Target, a YbaK/aminoacyl-tRNA synthetase-associated domain-containing protein from a Patescibacteria bacterium: MSKQHRDTILHMVRERNLPHKHDVHEPVRTSQEASDLRGVSMSSGAKAIVVRGKKSKESWLVVIPADRKVDMKTIQQVVGEKLSFHPDVENEFDCEPGSVPPFGSVLGLQTYADNNLEDTLNFNIGLRTDSLQISKTDYLSLETPILGNFSINL

Starting minibinder, 67 residues: MEPSRKIMTRAEVQELQREALRGGPEAREPLEEVLRTSKFESPRAERRVRRALAILAIRAAAEREAQ

Co-folded model of the target and the binder:
């Protein structure tokens, strides 16, 4: 189940002795609810969005600040085809609603990460009850995403 | 001239990764076979296969630790 993603991600962080904070809490459903519960700004939230190619049926993970929206035009240009938001992310990737972690490697997806991510990131790790805080630098070292300007202001 | 080897596309690699990450122990073998026998459309496609193997190893370690 979804706890497998949590356990895998926590293991990745622990085996490298990376500074992190793992919080277990009541289930959160929205980015605003998560920010309020964690006591952090929404801009420090990293939200992970799965997009899918209309022709190839390939999928990609796009990671952006929680207070922004995906720049679909830019992502389409980089991947080389028209995209839509994936219609069944929770079931296909075994994540609770709103809990997709920003680790495409754990999901079998290439990750594209937004340059506007803050220096400290907060996100769920497969479960609505589990949050992880790590530095952007450490996140990038773990996931090695393709970087670019993939978000626009709400 | 050269022996023909299958060239794994980006989409084929993603499907292979996703099947491996959904599956049980037998899911590793297709990844290992592809690394031994195939060429890849790009170095990134090859790295994705190697990353999937690494993730399966991390997952197994995490499961042992939880017991």
């Amino acid at each position: 189940m979804s706890k497998q993603h949590r356990d895998t991600i926590l293991h990745m962080v622990r085996e490298r002795n990376l500074p992190h904070k793992h919080d277990v809490h009541e289930p959160v459903r929205t980015s605003q609810e998560a920010s309020d519960l964690r006591g952090v700004s929404m801009s420090s939230g990293a939200k992970a969005i799965v997009v899918r190619g209309k022709k190839s049926k390939e999928s990609w993970l796009v990671v952006i600040p929680a207070d922004r929206k995906v720049d679909m035009k830019t992502i389409q240009q980089v991947v080389g085809e028209k995209l839509s938001f994936h219609p069944d992310v929770e079931n296909e990737f075994d994540c609770e609603p709103g809990s997709v972690p920003p680790f495409g490697s754990v999901l079998g997806l290439q990750t594209y990460a937004d340059n506007n991510l803050e220096d400290t990131l907060n996100f769920n790790i497969g479960l609505r009850t589990d949050s992880l805080q790590i530095s952007k630098t450490d996140y990038l070292s773990l996931e090695t995403p393709i970087l670019g300007n993939f978000s626009i202001n709400l | 001239m050269e022996p023909s080897r299958k060239i794994m596309t980006r989409a084929e690699v993603q499907e292979l990764q996703r099947e491996a990450l959904r599956g049980g122990p037998e899911a590793r073998e297709p990844l290992e076979e592809v690394l031994r026998t195939s060429k890849f459309e790009s170095p990134r496609a090859e790295r994705r296969v190697r990353r999937a193997l690494a993730i399966l190893a991390i997952r197994a370690a995490a499961e042992r630790e939880a017991q």

The site includes a helical stretch of the target from Gln4 to Arg16, the region around Glu58, the segment from Ser105 to Gln110, and residues near Thr144. The binder meets it with helices 1 and 3. Nothing here has been measured, and every structure and outcome is a prediction. Each variant is built on and compared with the reference, meaning the best design so far.

## Variant 1

Q: Would Arg18Gln + Ala61Glu make the binder better?

A: Probably, yes. In helix 1, Arg18 forms a salt bridge with target Glu92 and contacts Phe93, Leu107 and Gly108. The shorter Gln18 keeps only Gly108, hydrogen-bonding to its backbone. In helix 3, Glu61 adds a hydrogen bond to target His11, where alanine only packs, though it sits near the like charge of target Glu15. Either mutation could account for the predicted gain, and both enter the reference.

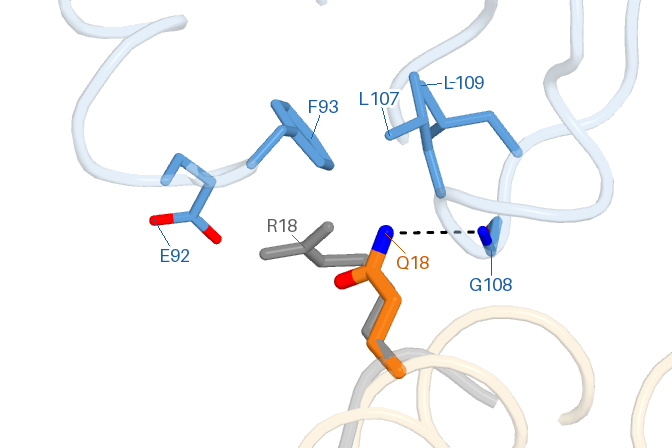
Arg18Gln near target Glu92, Phe93 and Gly108, with the old side chain gray, the new one orange and target residues blue. These views use one predicted model apiece and draw its polar contacts as dashes; the discussion ignores those that don't recur across predictions.

## Variant 2

Q: Is Arg51Gln + Arg59Gln predicted to bind less or more avidly than the reference?

A: Far less avidly, as modelled. In the reference's helix 3, Arg51 lies against target Ser105 and hydrogen-bonds to the Leu142 backbone, while Arg59 bonds to target Gln4 and touches Thr8. Glutamine may be too short for these roles, but the variant has no reliable modelled placement in which to check.

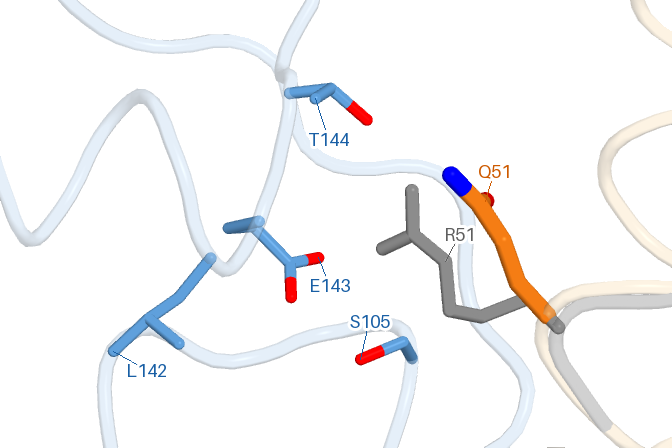
Arg51Gln laid onto the reference pose, near target Ser105 and Leu142.

## Variant 3

Q: Should Ala62Ile be avoided?

A: No, it boosts predicted binding. Both side chains at this helix 3 position rest against target Asp7 and His11, and the larger isoleucine plausibly fills the space better. Other binder contacts shift too: Arg51 pairs with target Glu143, Ile55 moves from target Ser105 and Val106 to Thr8, and Arg59 trades Thr8 for the Val106 backbone. Ile62 joins the reference.

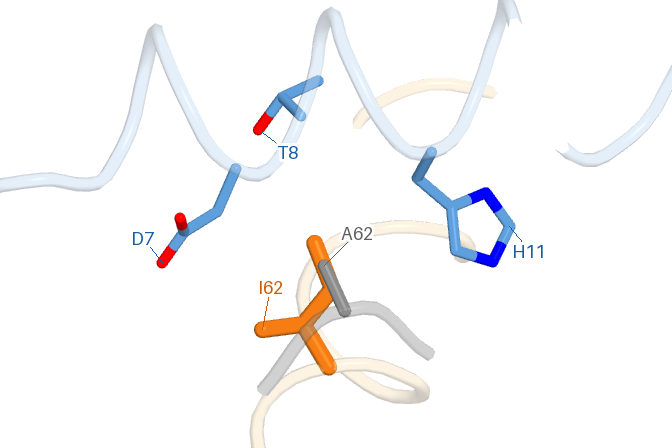
Ala62Ile beside target Asp7, Thr8 and His11.

## Variant 4

Q: Is Ser4Gly + Glu15Arg + Arg59Gln worth synthesizing, judging by predicted binding?

A: No, it is predicted to bind worse. Binder positions 4, in a loop, and 15, in helix 1, have no lasting target contact before or after. Gln59 still touches target Gln4 but lacks arginine's hydrogen bonds to Gln4 and the Val106 backbone, making it the likeliest cause.

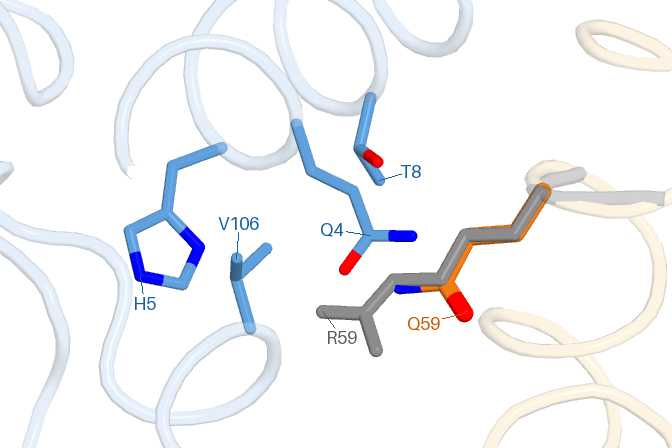
Arg59Gln near target Gln4, Thr8 and Val106.

## Variant 5

Q: With Glu15Arg + Arg47His, is the binder better, worse or equivalent?

A: About equivalent, by prediction. Binder position 15 stays clear of the target. In helix 3, His47 hydrogen-bonds to target Thr144, where arginine has no steady partner. Binder Arg44 also reaches target Gln110, and Arg59 bonds to Thr8. The extra contacts bring no evident benefit, and the reference stays.

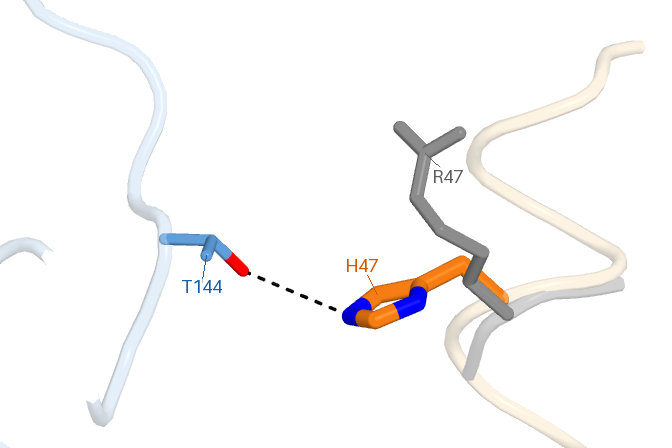
Arg47His beside target Thr144.

## Variant 6

Q: Is Arg10Ile + Leu21Asp + Ile58Val expected to make this a weaker binder?

A: Yes, it is predicted to be much weaker. No dependable bound arrangement emerges, so only the reference offers clues. In helix 1, isoleucine cannot reproduce Arg10's salt bridge to target Glu58, and aspartate puts a charge where Leu21 grazes target Val106 and Leu107. In helix 3, valine shortens Ile58, which rests on target Thr8, His11 and Met12. Any of these could contribute.

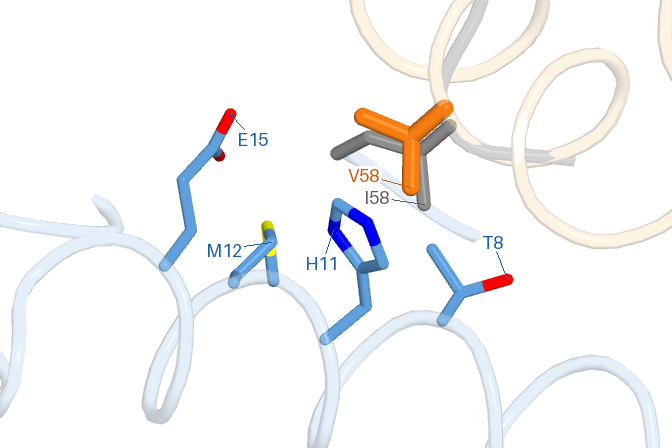
Ile58Val laid onto the reference pose, near target Thr8, His11 and Met12.

## Variant 7

Q: Would Gln14Leu + Gln17Asn + Ile55Gln improve the binder?

A: Probably not; it looks far worse, and its position on the target is uncertain. In the reference, Gln14 hydrogen-bonds to the target's Ser59 backbone, which a leucine side chain cannot do. Gln17, also in helix 1, touches target Gly108, and asparagine has less reach. Glutamine makes position 55 polar where isoleucine packs against target Thr8. Their separate effects are unresolved.

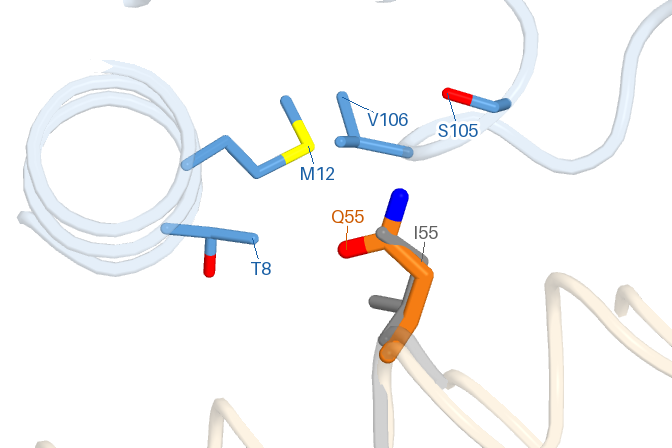
Ile55Gln laid onto the reference pose, near target Thr8, Met12 and Val106.

## Variant 8

Q: Should we expect Arg10Tyr + Gln18Ala to bind less or more avidly than the reference?

A: It is predicted to bind much less avidly. Tyr10 gives up the salt bridge with target Glu58 and instead packs against and hydrogen-bonds to Gln110. Ala18 only brushes target Gly108, losing glutamine's backbone bond. Binder Arg44 and Arg59 also lose their bonds to the target backbone. The new Gln110 contact apparently cannot compensate.

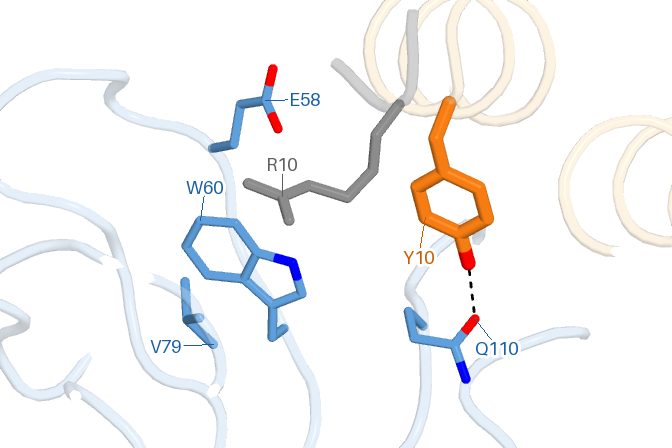
Arg10Tyr among target Glu58, Trp60, Val79 and Gln110.

## Variant 9

Q: Is Arg59Met a mutation to avoid?

A: Yes, predicted binding drops sharply. Methionine still lies against target Gln4 but cannot donate arginine's hydrogen bonds to Gln4 and the Val106 backbone. Binder Arg44 also loses its bond to the target's Thr144 backbone. This lone mutation suggests that a long side chain is not enough here and that arginine's polar tip matters.

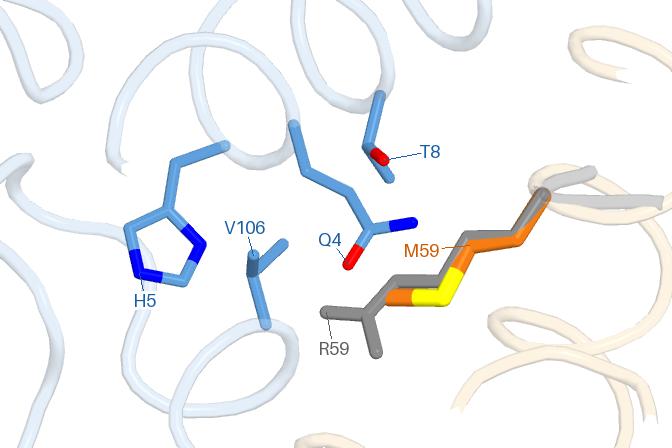
Arg59Met near target Gln4, Thr8 and Val106.

## Variant 10

Q: If the goal is tighter predicted binding, is Arg10His + Ala11Asn + Gln14Lys worth making?

A: No, it is expected to bind far worse. All three helix 1 positions touch target Glu58 in the reference. His10 replaces the salt bridge with a hydrogen bond, Asn11 loses steady contact, and Lys14 stays against Glu58 but drops the bond to the target's Ser59 backbone. Simply placing a positive charge near this glutamate seems insufficient.

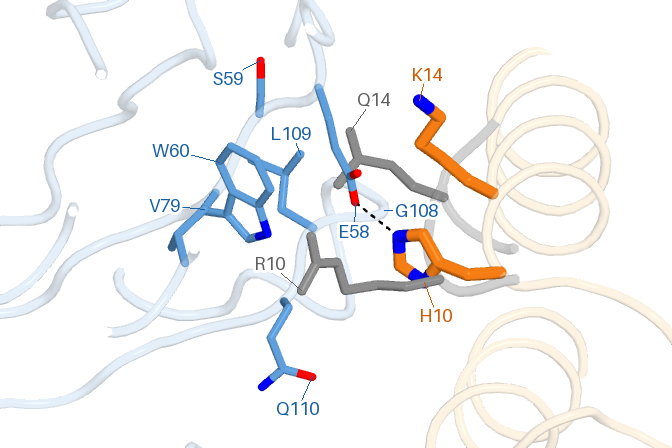
Gln14Lys and Arg10His near target Glu58, Ser59 and Trp60.

## Variant 11

Q: How does Gln14Ile + Leu21Thr + Arg48Glu rate: better, worse or equivalent?

A: Far worse in the prediction, with no trustworthy binding geometry. Ile14 lacks the amide that bonds to the target's Ser59 backbone. Thr21 is smaller and more polar than the leucine skirting target Leu107. Glu48 reverses the charge of a helix 3 arginine that lies against target Gln110. Which matters most is unclear.

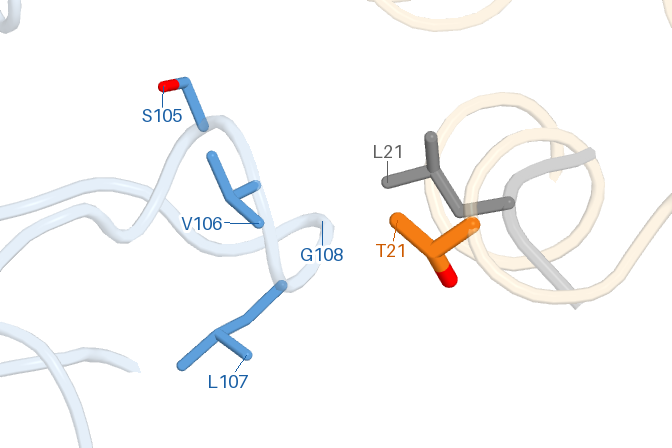
Leu21Thr near target Ser105, Val106, Leu107 and Gly108.

## Variant 12

Q: Does Leu21Ile + Arg44Gln + Arg59Lys weaken predicted binding?

A: Yes, greatly, as modelled. Ile21 touches the target only lightly, much as leucine does. In helix 3, Gln44 loses arginine's packing on target Ile146 and its bond to the Thr144 backbone. Lys59 keeps the charge but merely grazes target Gln4 and Thr8, without arginine's hydrogen bonds. The arginine replacements are the likelier causes, though neither is isolated.

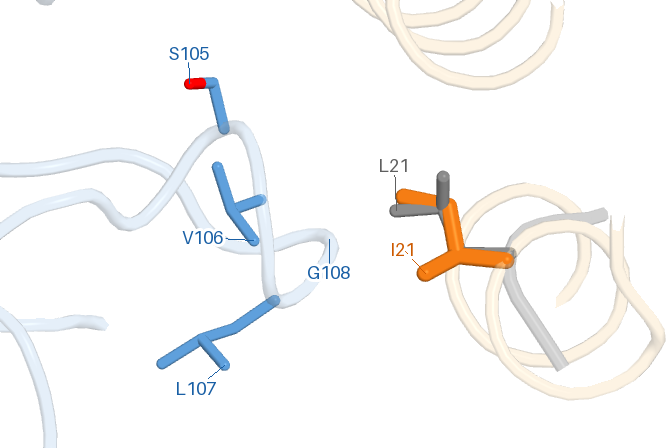
Leu21Ile beside target residues Ser105 to Gly108.

## Variant 13

Q: Would Ala11Ile + Arg44Tyr + Ile58Glu give a better binder?

A: Probably not; it looks much worse in the prediction. Binder Ile11 touches target Glu58 as alanine does, while Tyr44 leaves target Thr144 and Ile146 for Gln110. The binder's new Glu58 bonds to target His11, forms a salt bridge with Arg16 and still touches Met12, but loses Thr8. Putting a charge on this partly nonpolar patch may cost more than those bonds return, though the other mutations could also be responsible.

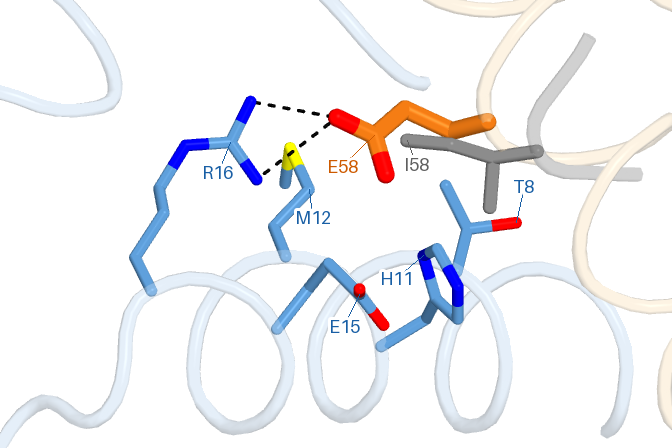
Ile58Glu among target Thr8, His11, Met12 and Arg16.

## Variant 14

Q: Is Gln14Leu alone expected to bind less or more avidly than the reference?

A: Far less avidly, the prediction says. Leucine loses the hydrogen bond to the target's Ser59 backbone and scarcely reaches target Glu58. Binder Arg10 also stops packing against that glutamate, and Arg59 loses its bond to the target's Val106 backbone. Glutamine's amide thus appears to anchor helix 1, consistent with the earlier variants carrying lysine or isoleucine here.

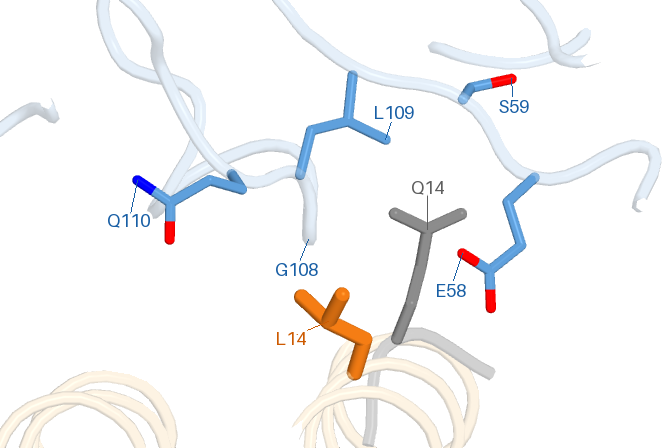
Gln14Leu near target Glu58, Ser59 and Gly108.

## Variant 15

Q: Should Glu15Arg on its own be avoided?

A: Not necessarily; it is predicted to be about neutral. Neither side chain at this helix 1 position holds a target contact, which probably explains why reversing the charge matters so little. It is therefore an unlikely cause of the loss in variant 4. The reference keeps its glutamate.

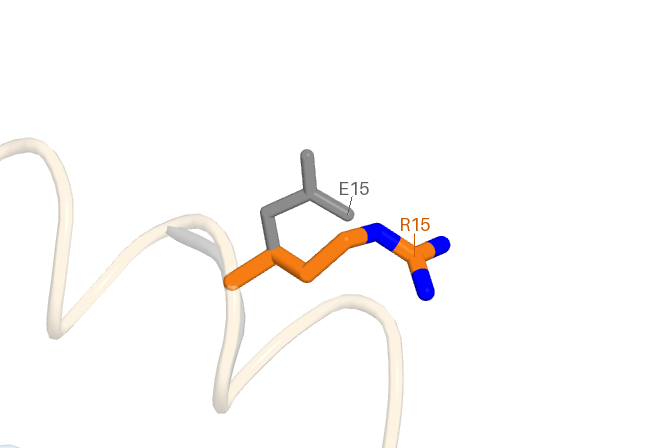
Glu15Arg, with no target residue close enough to draw.

## Variant 16

Q: Is Ser4Gly + Gly23Arg + Ala54Glu worth synthesizing, going by predicted affinity?

A: Yes, likely so, as it is predicted to bind better. These binder positions, in a loop, helix 1 and helix 3 respectively, have no steady target contact before or after. Elsewhere, binder Arg59 gains a hydrogen bond to target Thr8, Arg51 loses its salt bridge to target Glu143, and Glu61 sits near target Glu15 again. These mixed shifts do not explain the gain. All three mutations enter the reference.

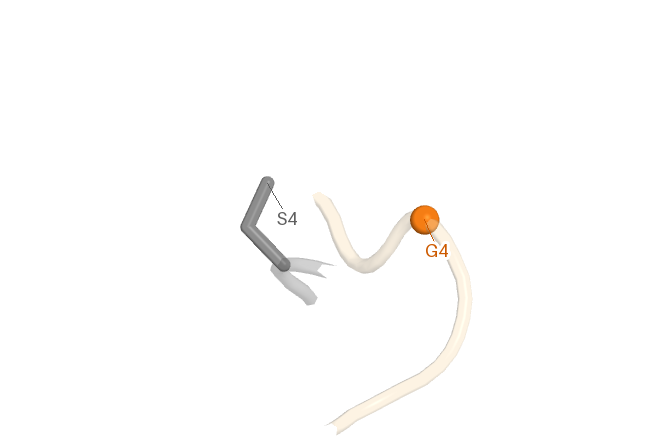
Ser4Gly, with the old binder laid onto the new pose and no target residue close enough to draw.

## Variant 17

Q: Is Arg10Tyr alone better, worse or equivalent?

A: Much worse, by prediction. In this reference, binder Arg10 packs against target Glu58, forms a salt bridge with it and hydrogen-bonds to the Val79 backbone. Tyrosine gives up all of this and just rests against target Gln110. A long, positive hydrogen-bond donor seems to suit this spot far better than an aromatic ring.

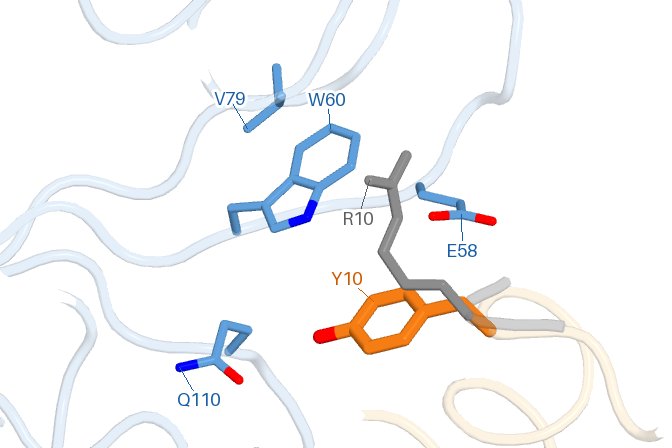
Arg10Tyr near target Glu58, Val79 and Gln110.

## What the target wants

The best design is variant 16, which carries Ser4Gly + Arg18Gln + Gly23Arg + Ala54Glu + Ala61Glu + Ala62Ile. It is predicted to bind far better than the start, with a confidently modelled interface.

Its sequence: MEPGRKIMTRAEVQELQQEALRRGPEAREPLEEVLRTSKFESPRAERRVRRALEILAIRAEIEREAQ

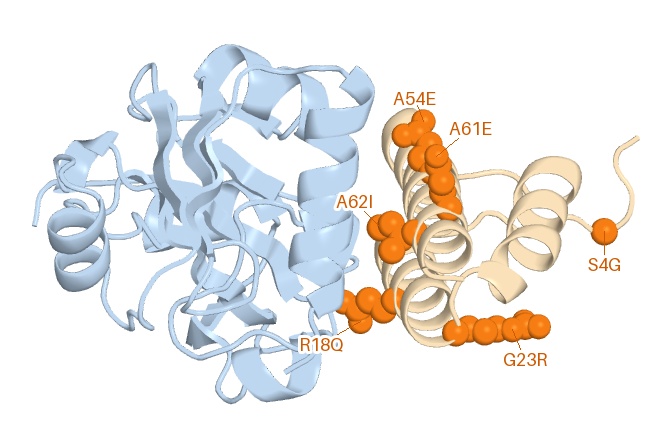
The final complex, with the target pale blue, the binder pale orange and side chains that differ from the start as orange spheres.

The predictions most clearly favor keeping three polar binder residues, each costly to replace alone. Arg10 pairs with target Glu58, Gln14 bonds to the target's Ser59 backbone, and Arg59 bonds to target Gln4, Thr8 and the Val106 backbone.

Against the target helix bearing Asp7, Thr8, His11 and Met12, they favor nonpolar bulk: isoleucine at binder position 62 and, on evidence from combined mutations only, at 55 and 58. Similar combined evidence supports binder Gln18 by target Gly108, Glu61 by His11, Leu21 by Leu107, and arginines at 44, 48 and 51 by Ile146, Gln110 and Leu142. Binder position 15 tolerates either charge.

The predictions argue against trading the polar anchors for hydrophobic or aromatic side chains, assuming that lysine can stand in for arginine, or treating a new hydrogen bond or salt bridge as a gain in itself.